Designing a minibinder for a viral HNH nuclease domain-containing protein

How does a helical binder grip a surface made largely of loops, where prolines and glycines lie among charged side chains? That is the problem posed by this site on a viral HNH nuclease domain-containing protein.

The target sequence, possibly one domain of the protein, is: MIIPVAEVWRAIPGYPGYEASSLGNIRSFRSANGRGGLKTTPTPVKPTLIKGKPYYQVTLGKGDGTYYQARLHVLILETFIGPKPSVFHEGCHNDGNPDNNQESNLRWGTKADNEEDRRSHGKQIRGSKSPNTNLTEADVLDIRQGLAEGKTGVELSKKYQLGRSAISRIKNREAWGHI

The starting minibinder, with 68 residues and two helices at the interface, is: MPPPPSEEELREALREYVRGYARMGAWMEAYERTRPRSPEEFERTMRDWRAWRAQLDAITARVEELRQ

Here is the predicted structure of the unmutated complex.
Amino acid sequence: MIIPVAEVWRAIPGYPGYEASSLGNIRSFRSANGRGGLKTTPTPVKPTLIKGKPYYQVTLGKGDGTYYQARLHVLILETFIGPKPSVFHEGCHNDGNPDNNQESNLRWGTKADNEEDRRSHGKQIRGSKSPNTNLTEADVLDIRQGLAEGKTGVELSKKYQLGRSAISRIKNREAWGHI
Amino acid sequence: MPPPPSEEELREALREYVRGYARMGAWMEAYERTRPRSPEEFERTMRDWRAWRAQLDAITARVEELRQ
């Protein structure tokens, strides 16, 4: 069961006329030439996959005819969470899936955290790859309730086909911290 | 012929929107260059970011109101 999340739009700091959504969408109130006043009807901005990298980018204008490429997950983080804590932090996908850029799936983490997320979510402890890109808020709440009731991480790992480190991250709010 | 008062209010609100978000972006860019040295310094940064966010959310809400 998937619980719908209301999409929330906010202006992207440093790119007036562009907005990011809590679901990882970008829209533009700017004209195609990147100049002039803002439109009243926005158009979607399509992200593109960065060649050889596990994340998406968008091209945004600052309104003076100049354009910049920005990483989609970083824009979401900066819009909804705030600036990164240090030079050693980068945007991390909590489920390890770079296609899932909703705000609830993102955090500022270190390079090691990001690599651990990919390894944990891309491996099955018991033999098969996990399709855990389908976790819902209800699943996460059930995991946390089960841990509070004394169920083991191993037991929950089997039920949801997650690695034990993924269970620990959900428990500690390192993953799904917004709920 | 001058524009209607509501259209002029929208133009002014859009200028404030553009200026405010450009300034917030410059602040974030400058912060990333200096980067905090301690968790306490970062908590002060987050307080400032939330204050900027709140001010600019109000400007954005005004723009959305005037567009209707």
């Amino acid at each position: 069961m998937i619980i719908p999340v209301a999409e929330v739009w906010r202006a992207i700091p440093g790119y007036p006329g562009y907005e990011a959504s809590s679901l990882g969408n970008i829209r533009s109130f700017r004209s195609a030439n990147g100049r002039g006043g803002l439109k009243t009807t926005p158009t979607p901005v399509k992200p593109t996959l960065i060649k050889g990298k596990p994340y998406y980018q968008v091209t945004l204008g600052k309104g003076d005819g100049t354009y910049y490429q920005a990483r989609l997950h970083v824009l979401i983080l900066e819009t909804f969470i705030g600036p990164k804590p240090s030079v050693f932090h980068e945007g991390c996908h909590n489920d390890g899936n770079p296609d899932n850029n909703q705000e609830s799936n993102l955090r500022w983490g270190t390079k090691a955290d990001n690599e651990e997320d990919r390894r944990s979510h891309g491996k099955q402890i018991r033999g098969s790859k996990s399709p855990n890109t389908n976790l819902t808020e209800a699943d996460v709440l059930d995991i946390r309730q089960g841990l509070a009731e004394g169920k083991t991480g191993v037991e929950l790992s089997k039920k949801y086909q997650l690695g034990r480190s993924a269970i620990s991250r959900i428990k500690n709010r390192e993953a799904w911290g917004h709920i | 012929m001058p524009p209607p008062p509501s259209e002029e209010e929208l133009r002014e609100a859009l200028r404030e929107y553009v200026r405010g978000y450009a300034r917030m972006g410059a602040w974030m860019e400058a912060y990333e260059r200096t980067r905090p040295r301690s968790p306490e310094e970062f908590e002060r940064t987050m307080r400032d970011w939330r204050a900027w966010r709140a001010q600019l959310d109000a400007i954005t809400a005004r723009v959305e109101e005037l567009r209707q």

All structures and binding outcomes here come from computation, and none has been measured. Each mutant is made from the best design so far, called the reference, and compared with it. Residues belong to the binder unless marked as the target's.

1. What does M46→E do, given that the methionine, in helix 2, only grazes target I81, G82 and P83? The calculation strongly disfavors it and finds no reliable bound arrangement. Placing a charge beside this uncharged patch may be costly.

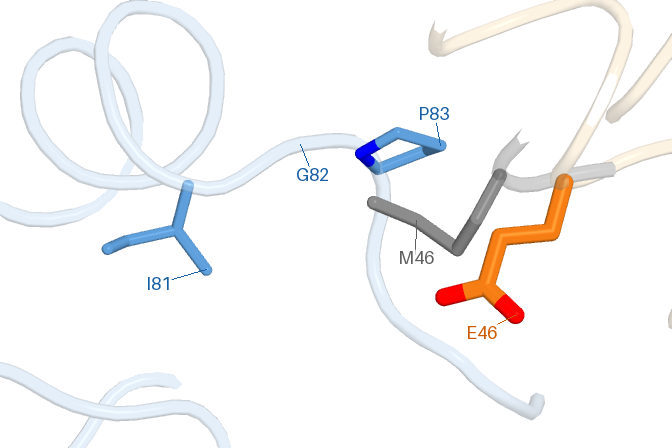
M46→E near target I81, G82 and P83, with the old side chain gray, the new orange and the target blue. Only one of the repeated predictions is pictured each time, with dashes for its possible hydrogen bonds; some don't hold up in repeat predictions, and the text doesn't count them.

2. In helix 1, G20 has no lasting target contact, and E32 sits near the like charge of target E78. What about G20→A + E32→Y? This mutant is favored and becomes the reference. Y32 packs against target E78, P83 and K84, hydrogen-bonding to the glutamate and the lysine's backbone. Relief from repulsion plausibly helps, but A20, still without steady contact, could stabilize the helix, so neither mutation gets sole credit.

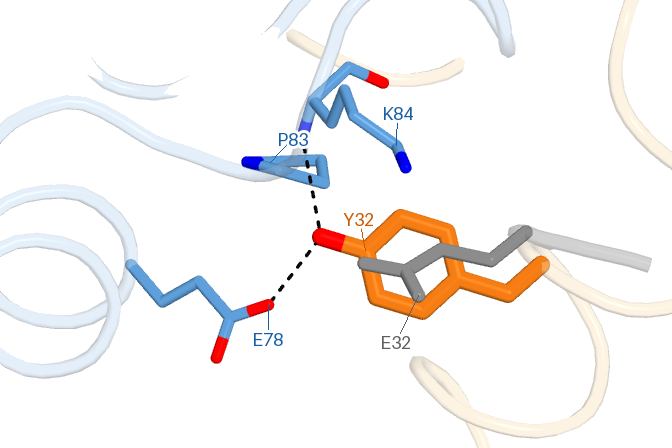
E32→Y with target E78, P83 and K84.

3. Is there room for G25→A, where helix 1 brushes target P13 and G14? The calculation disfavors it. Alanine grazes only target G14, V18 leaves target P16, and Y21 changes hydrogen-bond partners. The added methyl may nudge the helix along this loop.

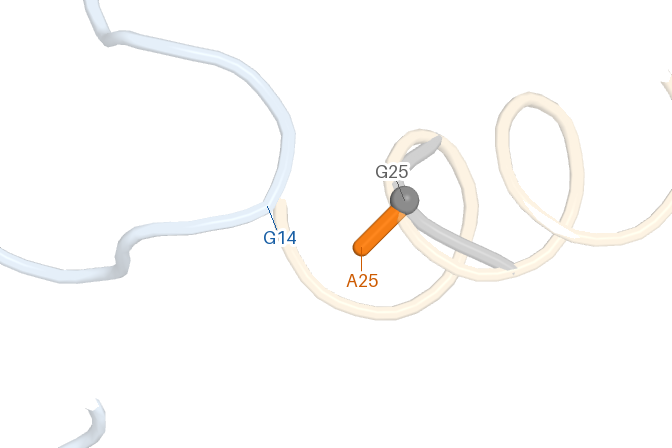
G25→A near target G14, with the old binder overlaid on the new pose.

4. In helix 2, W49 covers target T79 through P83, while R53 lies against target R10 and hydrogen-bonds to the backbone of target A11. How does W49→H + R53→D fare? It is heavily disfavored, with no dependable pose. Lost aromatic surface, reversed charge or both could be responsible.

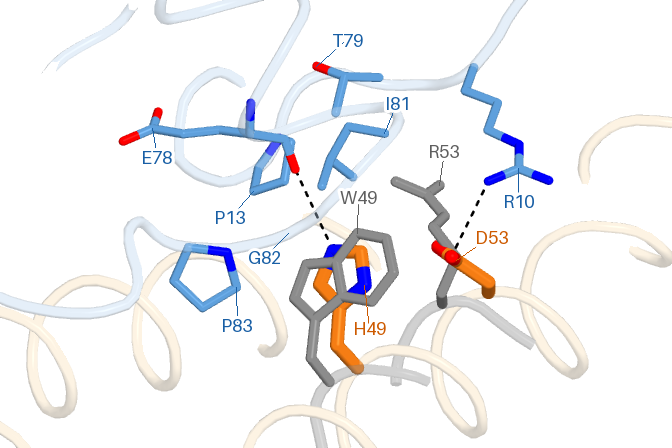
W49→H + R53→D with target residues including R10, T79, I81 and P83.

5. What follows from R67→A, when this arginine at the end of helix 2 touches target F29 and hydrogen-bonds to the backbone of target K39? The mutant is disfavored by the calculation. Alanine keeps neither contact, suggesting that the long side chain tethers the helix end.

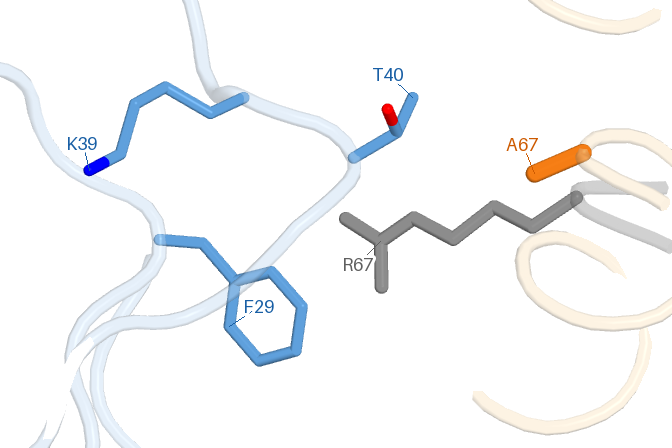
R67→A with target F29, K39 and T40.

6. Can R67→Y serve those same partners? The calculation disfavors it sharply. Tyrosine rests on target T40 instead, and distant Y21 loses its hold on target G14 and P16. The ring apparently cannot reproduce arginine's reach and bonding.

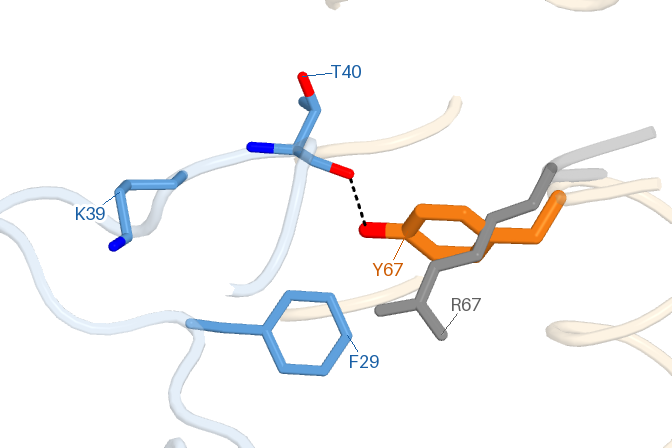
R67→Y with target F29, K39 and T40, the old binder overlaid.

7. R35, in the binder's loop, touches target V87, and E64, in helix 2, lies near the like charge of target E19. What does R35→Q + E64→P bring? It is strongly disfavored, and no convincing complex emerges. Helix disruption by proline is the likelier cause, though it is not tested alone.

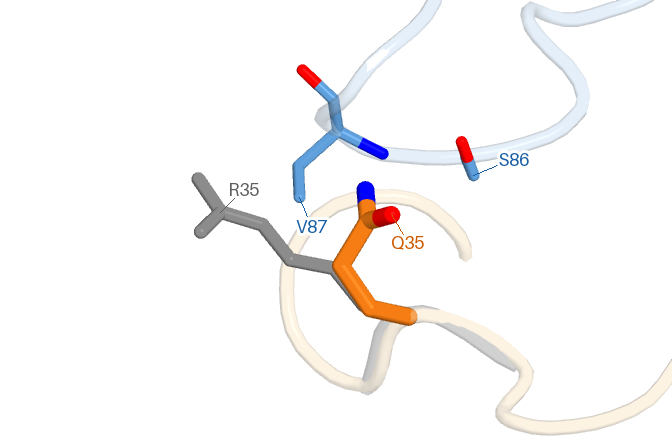
R35→Q near target S86 and V87, with the mutant laid onto the earlier pose.

8. D57, in helix 2, forms a salt bridge with target R10. What happens with D57→W? The calculation disfavors the exchange. Tryptophan packs against that arginine, but this seems a poor substitute for charge pairing, and Y31 and W49 also lose some contact.

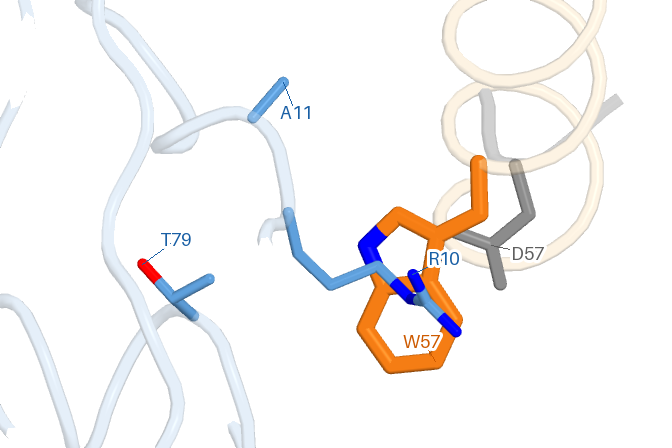
D57→W with target R10, A11 and T79, the old binder overlaid.

9. And if D57→Q replaces the same salt bridge partner with a neutral amide? This mutant is disfavored too. Glutamine finds no stable partner, and contacts rearrange elsewhere. Together, the two replacements suggest that the negative charge matters.

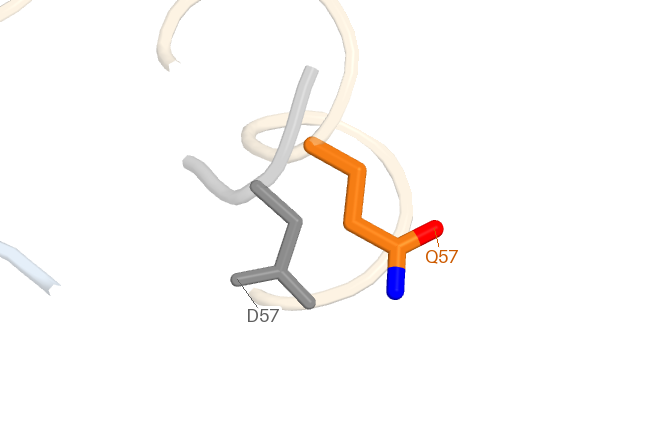
D57→Q with the old binder overlaid and no target residue close enough to draw.

10. In helix 1, V18 and Y21 both touch target P16; Y21 also meets target A11 and shares a backbone hydrogen bond with target G14. Where does V18→Y + Y21→R lead? It is greatly disfavored, and the binder cannot be placed with confidence. Bulk at 18 or charge at 21 might spoil the fit.

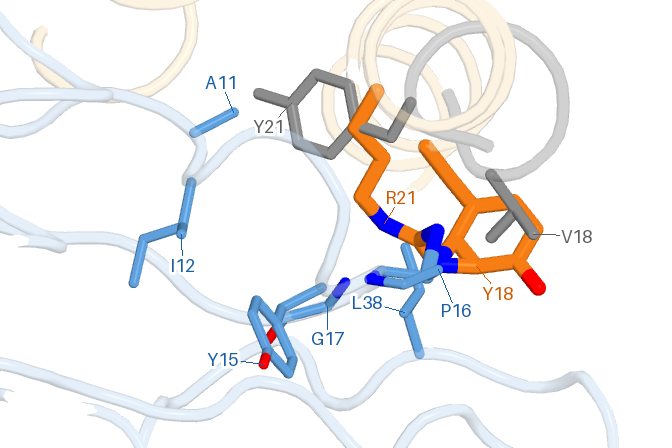
V18→Y + Y21→R with target residues including A11, P16 and L38.

11. What does Y32→W do where tyrosine packs against target E78, P83 and K84 and supplies hydrogen bonds? The calculation disfavors it by a wide margin. Tryptophan still touches target P83 and K84 but loses the bonds, pointing to a role for tyrosine's hydroxyl.

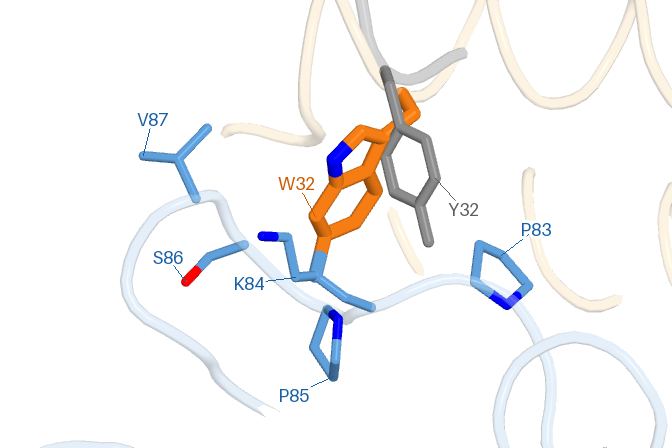
Y32→W with target P83 through V87, the old binder overlaid.

12. A22, in helix 1, scarcely reaches target P16. Does A22→Q make a difference? It is favored by the calculation and becomes the reference. Glutamine packs against the proline, while Y17 gains a hydrogen bond to target E19 and Y21 another to the backbone of target Y18. The longer side chain may seat the helix better.

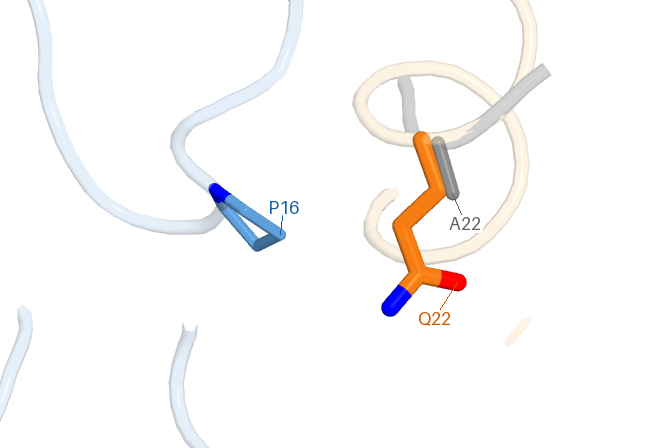
A22→Q beside target P16, the old binder overlaid.

13. Y21 now contacts much of the target loop from A11 to G17, along with target Y18, and F42, in helix 2, rests on target P85. What of Y21→L + F42→E? The calculation is about indifferent, so the reference stays. Leucine keeps target A11, P16 and the backbone bond to G14, while glutamate only skims target P85. Both rings may be dispensable, or opposing effects may cancel.

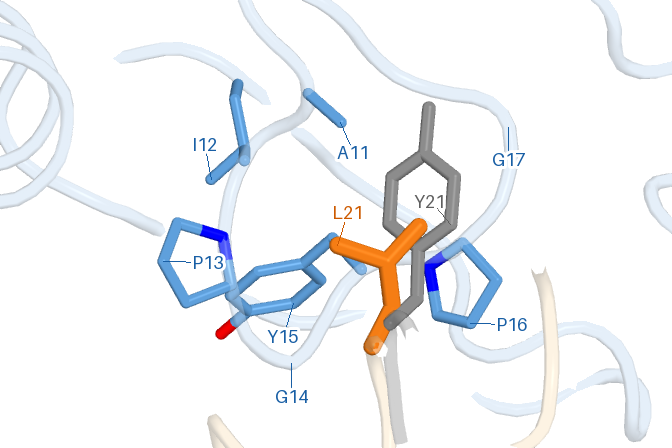
Y21→L with target A11 through G17.

14. How does Y21→T fare in place of that same broad tyrosine contact? It is strongly favored and becomes the reference. Threonine packs along target P13 through P16, preserving the backbone bond to target G14. A short, branched side chain probably fits this turn more snugly.

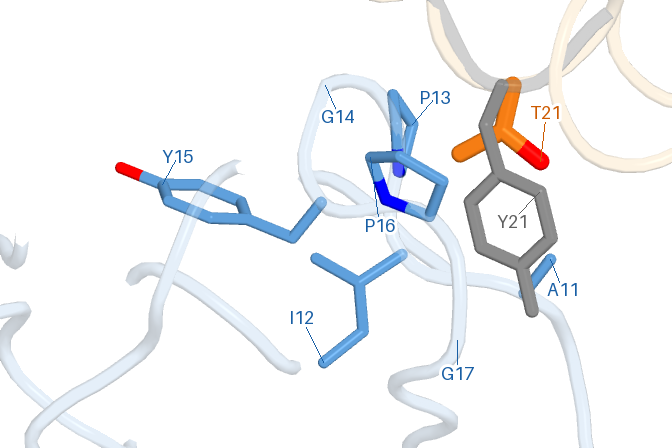
Y21→T with target A11 through G17.

15. Y32 bonds to target E78 and K84, and W49 spans target T79 through P83. What comes of Y32→W + W49→M? The calculation heavily disfavors the pair. W32 lies against target K84, S86 and V87 without hydrogen bonds, and methionine hardly reaches its patch. Since Y32→W was already costly alone, methionine's share is uncertain.

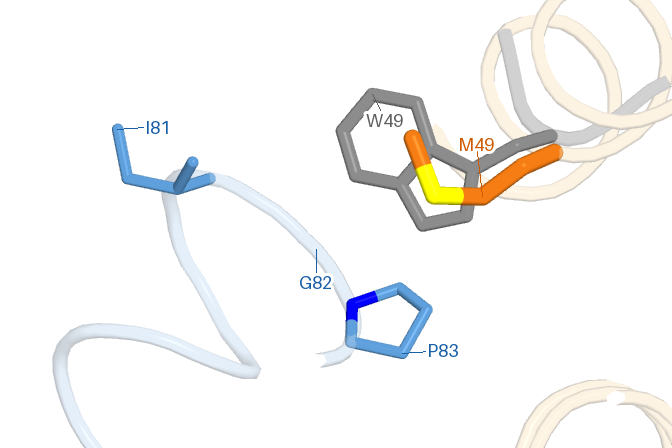
W49→M with target I81, G82 and P83, the old binder overlaid.

16. R53 sits against the like charge of target R10 while hydrogen-bonding to the backbone of target A11 and T79. What if R53→E reverses its charge? The mutant is strongly disfavored. A salt bridge to target R10 does form, but the backbone bonds vanish and D57 stops packing against that arginine. Those interactions appear to outweigh the new attraction.

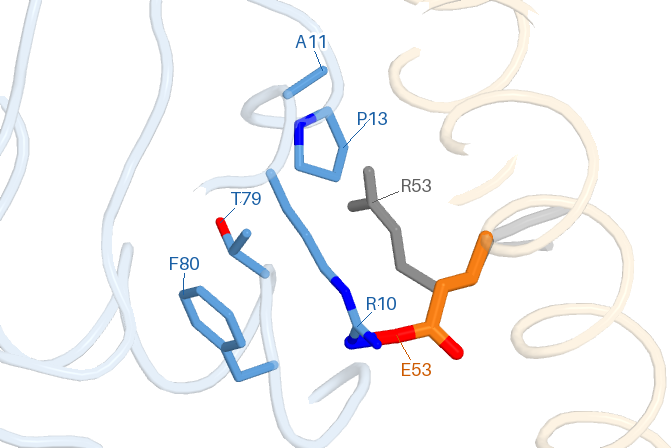
R53→E with target residues including R10, A11 and T79.

17. With T21 against target P13 through P16 and R35 against target V87, what does T21→V + R35→F change? The calculation shows no real preference, and the reference stands. Valine reproduces threonine's contacts, suggesting that shape matters more than the hydroxyl. Phenylalanine spreads over target K84 through V87 without evident benefit.

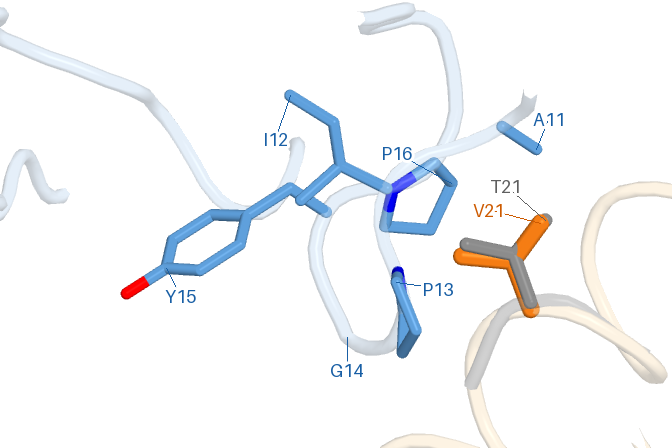
T21→V with target A11 through P16, the old binder overlaid.

18. What happens when R35→G removes the side chain touching target V87? The mutant is neither favored nor disfavored, and is not kept. Glycine makes no persistent contact, so this loop position seems to contribute little.

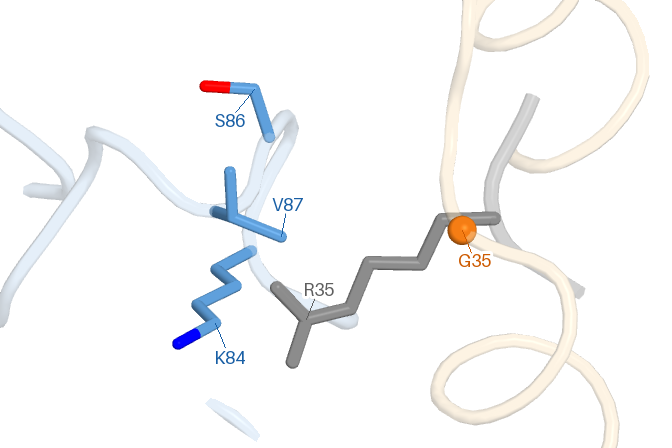
R35→G with target K84, S86 and V87.

The best design overall is mutant 14, carrying G20→A + Y21→T + A22→Q + E32→Y. The calculation strongly favors it over the start and predicts its interface with confidence.

Its sequence is: MPPPPSEEELREALREYVRATQRMGAWMEAYYRTRPRSPEEFERTMRDWRAWRAQLDAITARVEELRQ

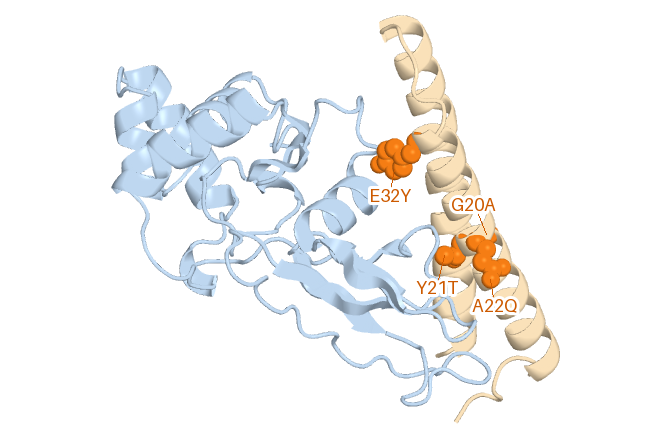
The final complex, with the target pale blue, the binder pale orange and side chains that differ from the start as orange spheres.

What, then, does this target want? Along its P13 to P16 loop, the predictions favor a close-fitting helix with a small branched residue at binder position 21, glutamine at 22 and glycine at 25. Across target E78 to K84, they favor a hydrogen-bonding tyrosine at 32 and probably tryptophan at 49, although W49 is never changed alone. Helix 2 does best with arginines at 53 and 67 reaching the target backbone, and aspartate at 57 pairing with target R10.

Position 35 appears tolerant. The predictions argue against glutamate at 46 or 53, tryptophan at 32 and, probably, proline within helix 2. Above all, they disfavor trading the hydrogen bonds of positions 32, 53 and 67 for a bulkier ring or a new salt bridge.